The target is the ribosome-associated translation inhibitor RaiA from a candidate division WOR-3 bacterium.

Target sequence: MELTITGRHFEVTPHLREYVEKKIKKITRYDHQILEGEIILFQDRAFDVAEGKIHSGHFLVTAIGHGKDMYEAVNDLTDKIIVQLEKHREKAQARRRHAHPEKPGQ

Starting nanobody, numbered sequentially rather than by an antibody scheme: QVQLVESGGGLAQAGGSLRLSCAASGRTLSTLIMAWFRQPPGKEREFVAAGLGYFTFTYYADSVKGRFTISRDNAKNTVYLQMNSLKPEDTAVYYCAADDAIVVFDDEYLDYWGQGTQVTVSS

Predicted structure:
């Protein structure tokens, strides 16, 4: 997976970069086809913001995370991406059951 | 809680232009992904365009690239869809939608939807 992390008028320290990389790597547990990601970090008056774009081979997830600091914003971002990946997996499983029903207990 | 109200639909000639508006309330645009979908007559709803909070990332369906532009006005908390070079196949009810996260090109997982505005393009 290729990951780009950019700060907009915000310094991305080595510790924060490593944290973002670690959190985004955990997303691969939910989708093994993730090819690339782009994360934009910046501050808004009320909160820190993390915007994300995650490209899987079949679809694209985009999300916004917020927090009182950037670590919290990144946590919020990754949680929202995971929720969307789980919903997408459930949709794909439902289509398989409709077109090719699975046996009980499998 | 987010409320979305679309406006700006109507009748246009092929080759013409329209600008749709989506006024958001309850949350600022910077905290939302804003998207446009459309439902042509007798067809399923389809993705048109989306933009993240500060529109750092924007996305367009292939059928509208180069003709439609998503934009925003933070002072009015409003998102626009500028539709140029209109074609009869652009005829649809256009919906504004919002969420904290989306799968681009997918309409099943957005929490907030507007009422829709009709766009009709005559040949």
């Amino acid at each position: 997976m290729e990951l780009t992390i950019t700060g907009r008028h915000f310094e991305v320290t080595p510790h924060l970069r490593e944290y973002v990389e670690k959190k985004i790597k955990k997303i691969t547990r939910y989708d093994h086809q993730i090819l690339e990601g782009e994360i934009i970090l910046f501050q808004d008056r009320a909160f820190d913001v993390a915007e994300g774009k995650i490209h899987s081979g079949h679809f694209l997830v985009t999300a916004i995370g917020h927090g009182k600091d950037m670590y919290e914003a990144v946590n919020d971002l990754t949680d929202k991406i995971i929720v969307q990946l789980e919903k997408h997996r459930e949709k794909a499983q439902a289509r398989r059951r409709h077109a090719h029903p699975e046996k009980p207990g499998q | 809680q987010v409320q979305l109200v679309e406006s700006g639909g109507g009748l246009a000639q092929a080759g013409g232009s329209l600008r749709l508006s989506c006024a958001a309330s309850g949350r600022t645009l910077s905290t939302l992904i804003m998207a446009w979908f459309r439902q042509p007559p007798g067809k399923e709803r389809e993705f048109v365009a989306a933009g993240l909070g500060y529109f750092t990332f924007t996305y367009y369906a292939d059928s509208v690239k180069g003709r439609f532009t998503i934009s925003r006005d933070n002072a009015k908390n409003t998102v626009y869809l500028q539709m140029n070079s209109l074609k009869p196949e652009d005829t649809a009810v256009y919906y504004c939608a919002a969420d904290d996260a989306i799968v681009v090109f997918d309409d099943e997982y957005l929490d907030y939807w507007g009422q829709g505005t009709q766009v009709t393009v005559s040949s």

All structures and binding outcomes here are computed predictions, and none has been measured in an experiment.

The first variant, G53N/Y54R/F57T in the binder's CDR2, is predicted to be harmful. F57 lies across the target's E38, I40, E51, G52 and K53, whereas the small threonine only grazes K53. R54 still rests on the target's F42 but lacks the tyrosine's hydrogen bond to D44. A new backbone hydrogen bond between N53 and the target's E51 apparently cannot make up for these losses.

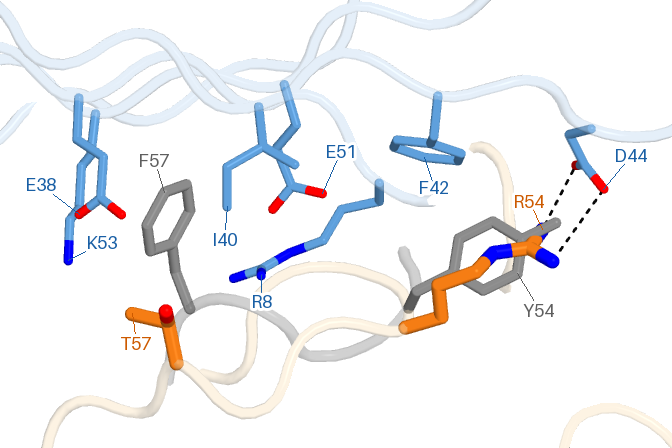
F57T and Y54R near the target's R8, I40, F42, D44 and K53, with old side chains gray, new ones orange and target residues blue. Here and below, any dashes link polar atoms that lie close in one sampled model; the text counts only contacts that most of the models share.

Also predicted to be harmful is L52W/G53E/Y59N, again in CDR2. The tryptophan trades the target's T62 for F42, and the glutamate finds no stable partner. N59 gives up everything the tyrosine has: packing on the target's K53, L60 and T62, and a hydrogen bond to T62. That bare patch is a plausible cause, though the three mutations cannot be separated.

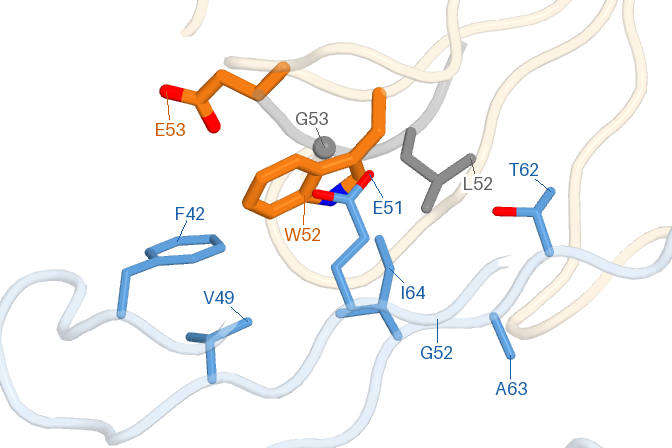
L52W and G53E beside the target's F42, E51, T62 and I64.

I33Y/Y54G/V103T alters all three CDRs and is predicted to be very harmful. In the running best, I33 sits on the target's T62, A63 and I64, Y54 on its F42 and D44, and V103 on its F59. The variant cannot be placed on the target with confidence, so there are no new contacts to explain the result.

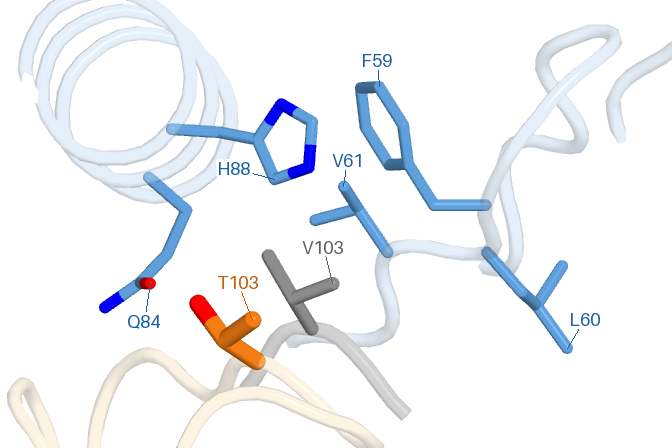
V103T near the target's F59 and H88, with the variant overlaid on the earlier design's pose.

D100L, in CDR3, is predicted to be harmless, but brings no gain. The aspartate forms a salt bridge with the target's K80 and pairs backbone to backbone with I64, while the leucine simply packs against K80. Nonpolar contact with the lysine's long side chain seems to serve about as well. The starting design remains the running best.

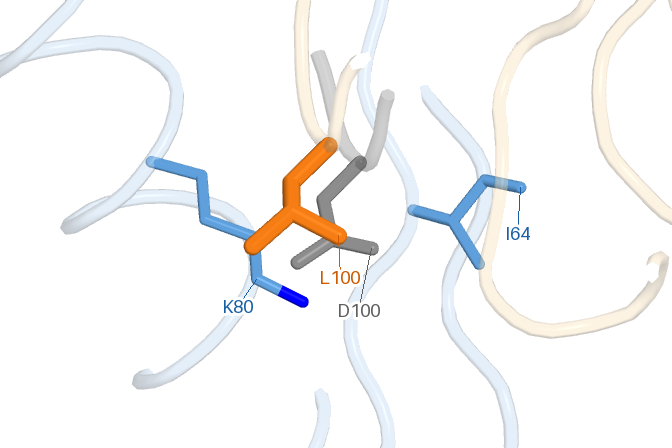
D100L with the target's I64 and K80.

The CDR2 pair L52I/Y59W is predicted to be helpful and becomes the running best. I52 keeps the target's E51 and I64 and exchanges T62 for A63. W59 covers the target's K53, L60 and T62 as the tyrosine does, without the hydrogen bond. Its larger ring may bury this stretch of strand more fully, although either mutation could be responsible.

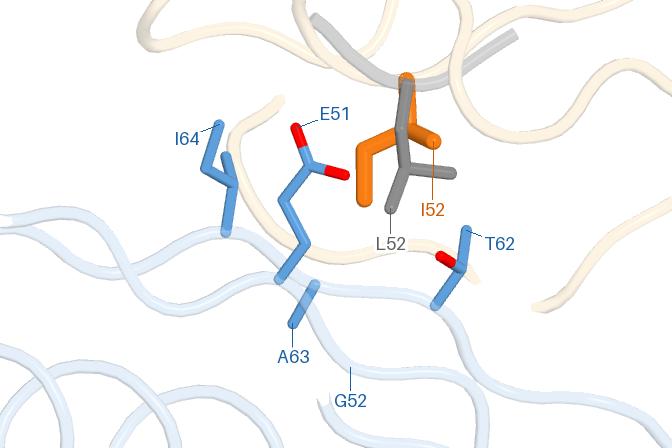
L52I among the target's E51, T62, A63 and I64.

Reverting one of them, W59Y, is predicted to be harmful. The tyrosine holds the target's L60 and T62 but no longer packs on K53, and new hydrogen bonds elsewhere do not compensate. This single mutation shows that tryptophan is favored alongside I52, probably because it spans both neighboring strands. W59 stays.

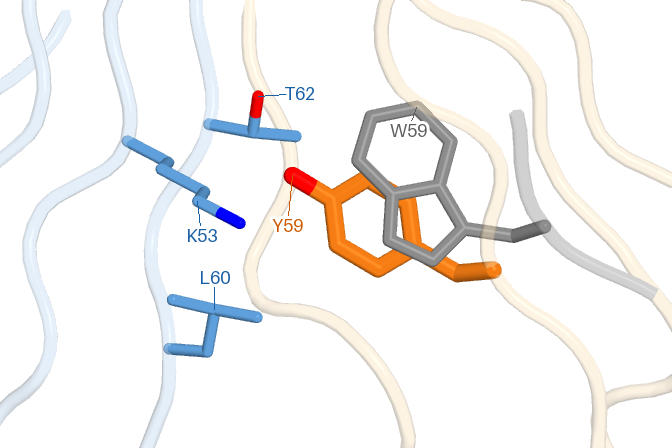
W59Y over the target's K53, L60 and T62.

For I52Y/V103P/E108D, the predicted effect is severely harmful. No reliable binding arrangement emerges, so any explanation rests on the old contacts. A tyrosine may crowd the site that I52 fills between the target's E51, A63 and I64. Proline may distort CDR3 where V103 meets the target's F59 and H88, and aspartate shortens a side chain that reaches its K91 and R95.

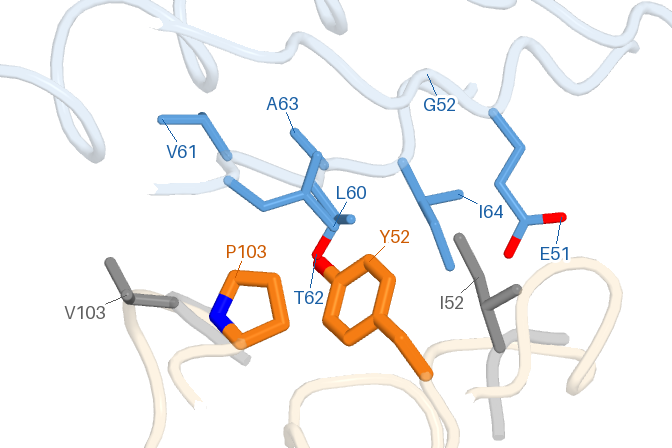
I52Y and V103P along the target's E51, G52 and L60 to I64.

L32F/F57D/E108T is predicted to be harmful. Binder position 32 only brushes the target's I64 with either side chain. D57 gains a salt bridge to the target's K53 but abandons the ring's packing on E38 and I40, and nearby T56 loses its hydrogen bonds to R8 and E51. T108 also drops the salt bridge to the target's R95. One new charge pair seems a poor exchange for all this.

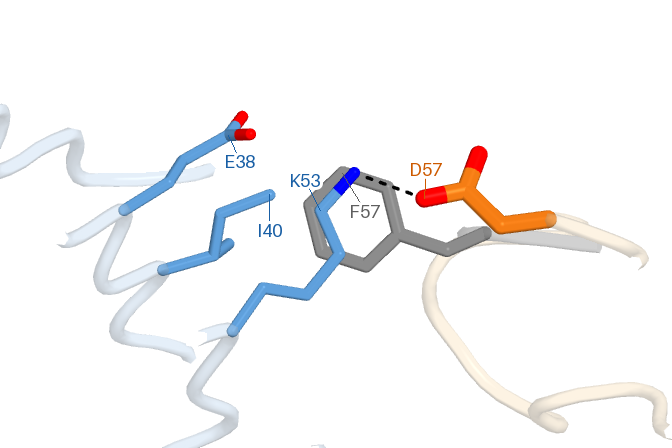
F57D facing the target's E38, I40 and K53.

With I52L/A101I/Y109Q, the prediction is strongly harmful, and the model finds no trustworthy placement. Leucine is already tolerated at binder position 52 in the starting design, which casts suspicion on CDR3. A101 is tucked among the target's A63, K80 and Q84, where isoleucine may not fit, and glutamine removes a ring that lies on the helix residues K87, H88 and K91.

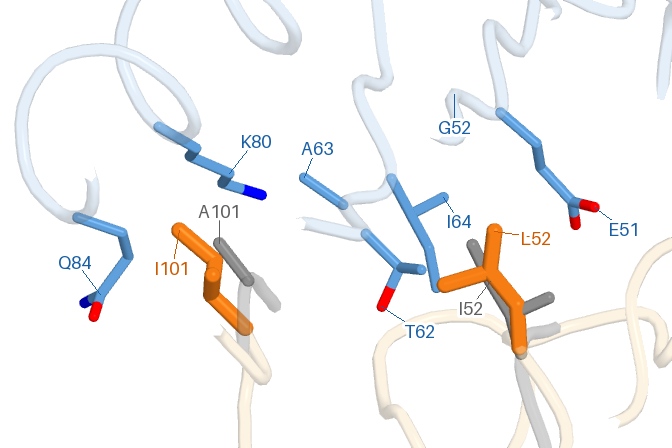
I52L and A101I with the target's E51, A63, I64, K80 and Q84.

Y54F/F57L looks conservative, yet is predicted to be very harmful. F54 still packs on the target's F42 and D44 but has no hydroxyl to bond with D44. L57 touches only the target's I40, letting go of E38 and K53, and T56 loses its bond to R8. Hydrophobicity alone may be insufficient at position 57, where a flat ring covers more of the sheet.

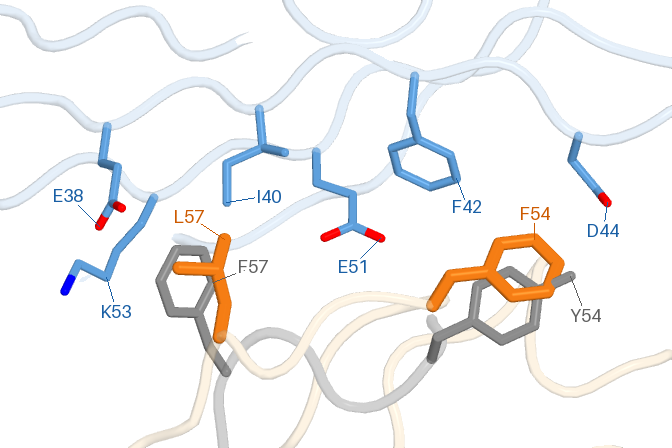
Y54F and F57L near the target's E38, I40, F42, D44 and K53.

I52T/I102A is predicted to be helpful and is carried forward as the running best. T52 replaces nonpolar packing with a hydrogen bond to the target's E51, a natural partner for a hydroxyl. The binder's Y54 and F57 also gain contacts with E51. A102 loses side-chain packing on the target's T62 but keeps the backbone pairing, suggesting that the main chain does the essential work there.

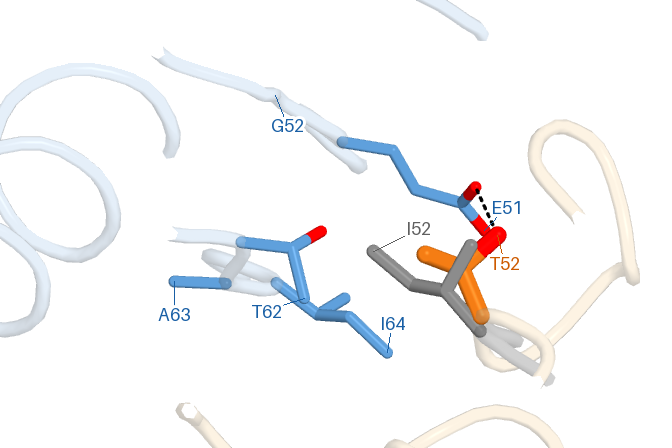
I52T next to the target's E51, T62, A63 and I64.

A large harmful effect is predicted for F57Y/V103P. Y57 retains the target's E38, I40 and K53 but loses E51 and G52, and P103 leaves the target's F59 for Q84. Proline restricts the backbone between A102 and V104, both of which pair with a target strand, so it may strain that segment. The added hydroxyl at position 57 could also contribute.

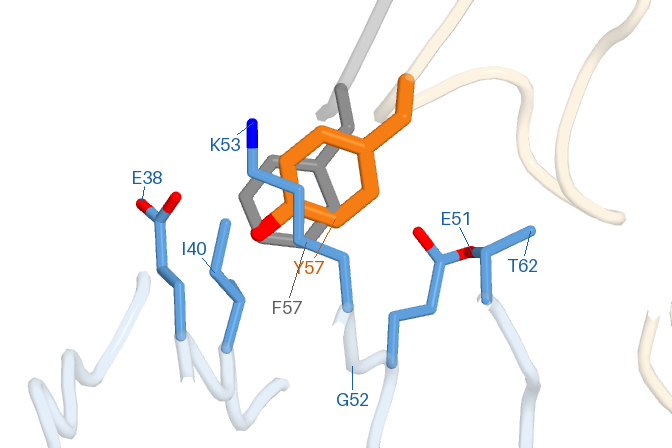
F57Y against the target's E38, I40, E51, G52 and K53.

The single CDR2 mutation T56S is predicted to be helpful, giving a new running best. Serine keeps the threonine's contact with the target's I40 and its hydrogen bond to E51, and adds a bond to R8 and a backbone bond to E51. The binder's T52 and G53 also engage E51 further. Removing a methyl group probably lets the loop settle closer to this glutamate.

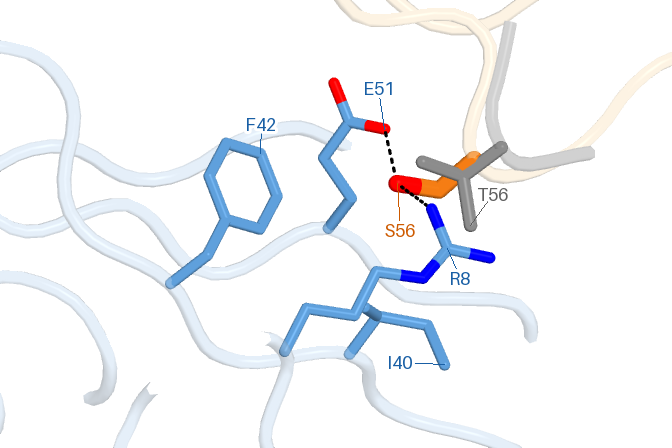
T56S among the target's R8, I40, F42 and E51.

S30T/A101S/A102K is predicted to be highly harmful. T30, like the serine, only skims the target's I64 and H66. S101 adds hydrogen bonds to the target's K80 backbone and Q84, and K102 preserves the backbone pairing with T62. These contacts do not explain the drop, a reminder that more hydrogen bonds need not mean better predicted binding.

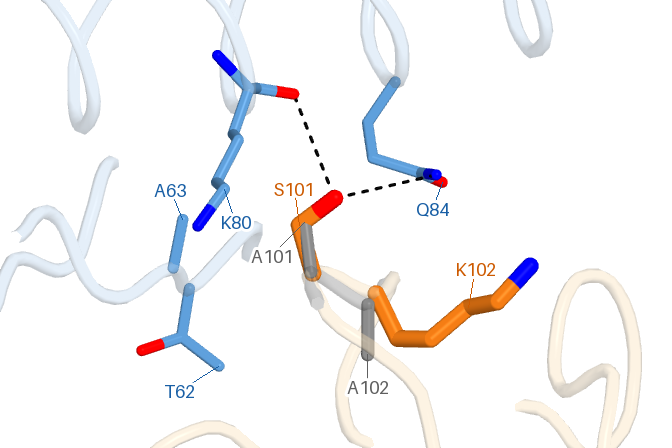
A101S and A102K with the target's T62, A63, K80 and Q84.

Y54G/Y109F/L110Y is predicted to be helpful and takes over as the running best. G54 sheds the tyrosine's contacts with the target's F42, D44 and V49, but its backbone now bonds to R8 as well as E51, perhaps through glycine's flexibility. The binder's S30 picks up D44. F109 keeps the packing on the target's K87, H88 and K91, and position 110 makes no lasting contact either way. Y54G also appears in the unsuccessful I33Y/Y54G/V103T, so its companions or its surroundings evidently matter.

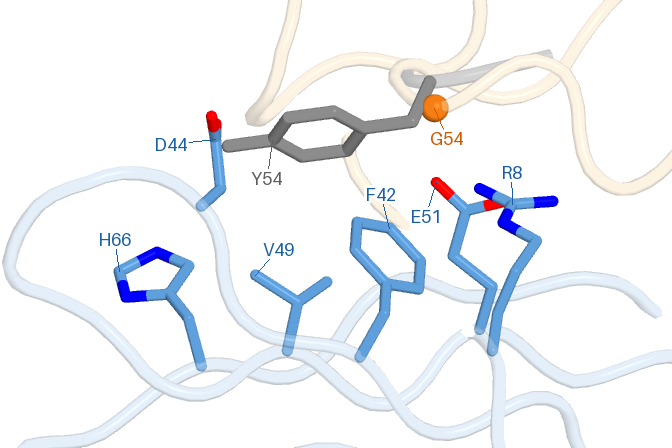
Y54G near the target's R8, F42, D44, V49 and E51.

L32I/S56G is predicted to be harmless, with no advantage, so the running best is unchanged. Position 32 of the binder remains at the fringe of the target's I64. G56 loses the serine's side-chain bonds to the target's R8 and E51 and its packing on I40, but keeps the backbone bond to E51. Small size may therefore matter more here than the hydroxyl.

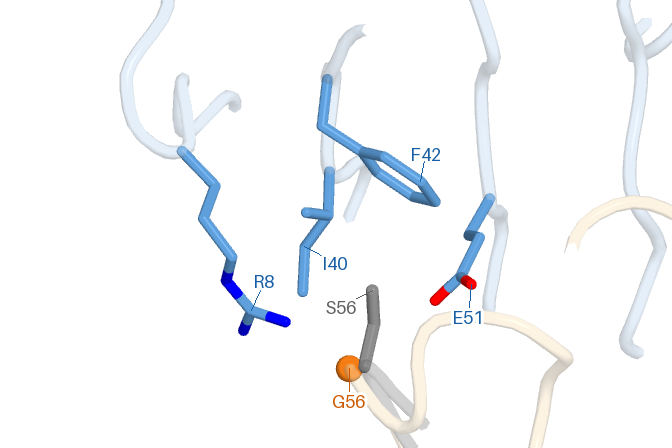
S56G beside the target's R8, I40, F42 and E51.

The best design overall carries L52T/Y54G/T56S/Y59W/I102A/Y109F/L110Y. It is predicted to bind far better than the start, with a confidently modelled interface.

Final sequence: QVQLVESGGGLAQAGGSLRLSCAASGRTLSTLIMAWFRQPPGKEREFVAAGTGGFSFTWYADSVKGRFTISRDNAKNTVYLQMNSLKPEDTAVYYCAADDAAVVFDDEFYDYWGQGTQVTVSS

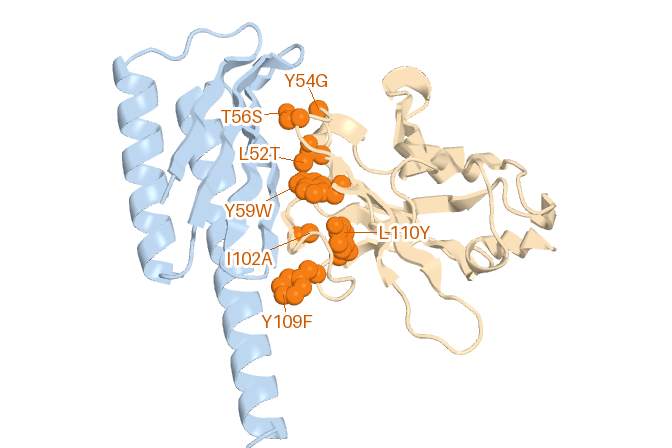
The whole final complex, with the target pale blue, the binder pale orange and side chains that differ from the start as orange spheres.

The predictions favor a binder that combines small residues around the target's R8 and E51 with aromatic cover on its sheet. In CDR2, that means threonine at 52, glycine at 54 and serine or glycine at 56, offering hydrogen bonds from backbone or hydroxyls. Phenylalanine at 57 spans the target's E38, I40 and E51 to K53, and tryptophan at 59 covers its K53, L60 and T62. In CDR1, I33 rests on the target's T62 to I64.

In CDR3, the favored arrangement pairs the backbone of residues 102 and 104 with the target's T62 and L60. It has alanine at 101 and 102, valine at 103, glutamate at 108 near the target's K91, and an aromatic ring at 109 against the helix. Position 100 accepts aspartate or leucine.

The changes to avoid are replacing F57, shrinking W59, putting a bulky ring at 52, and altering A101 or V103, especially with proline at 103. Of these, only the preference at 59 is shown by a single mutation, and the rest are inferred from variants with several changes.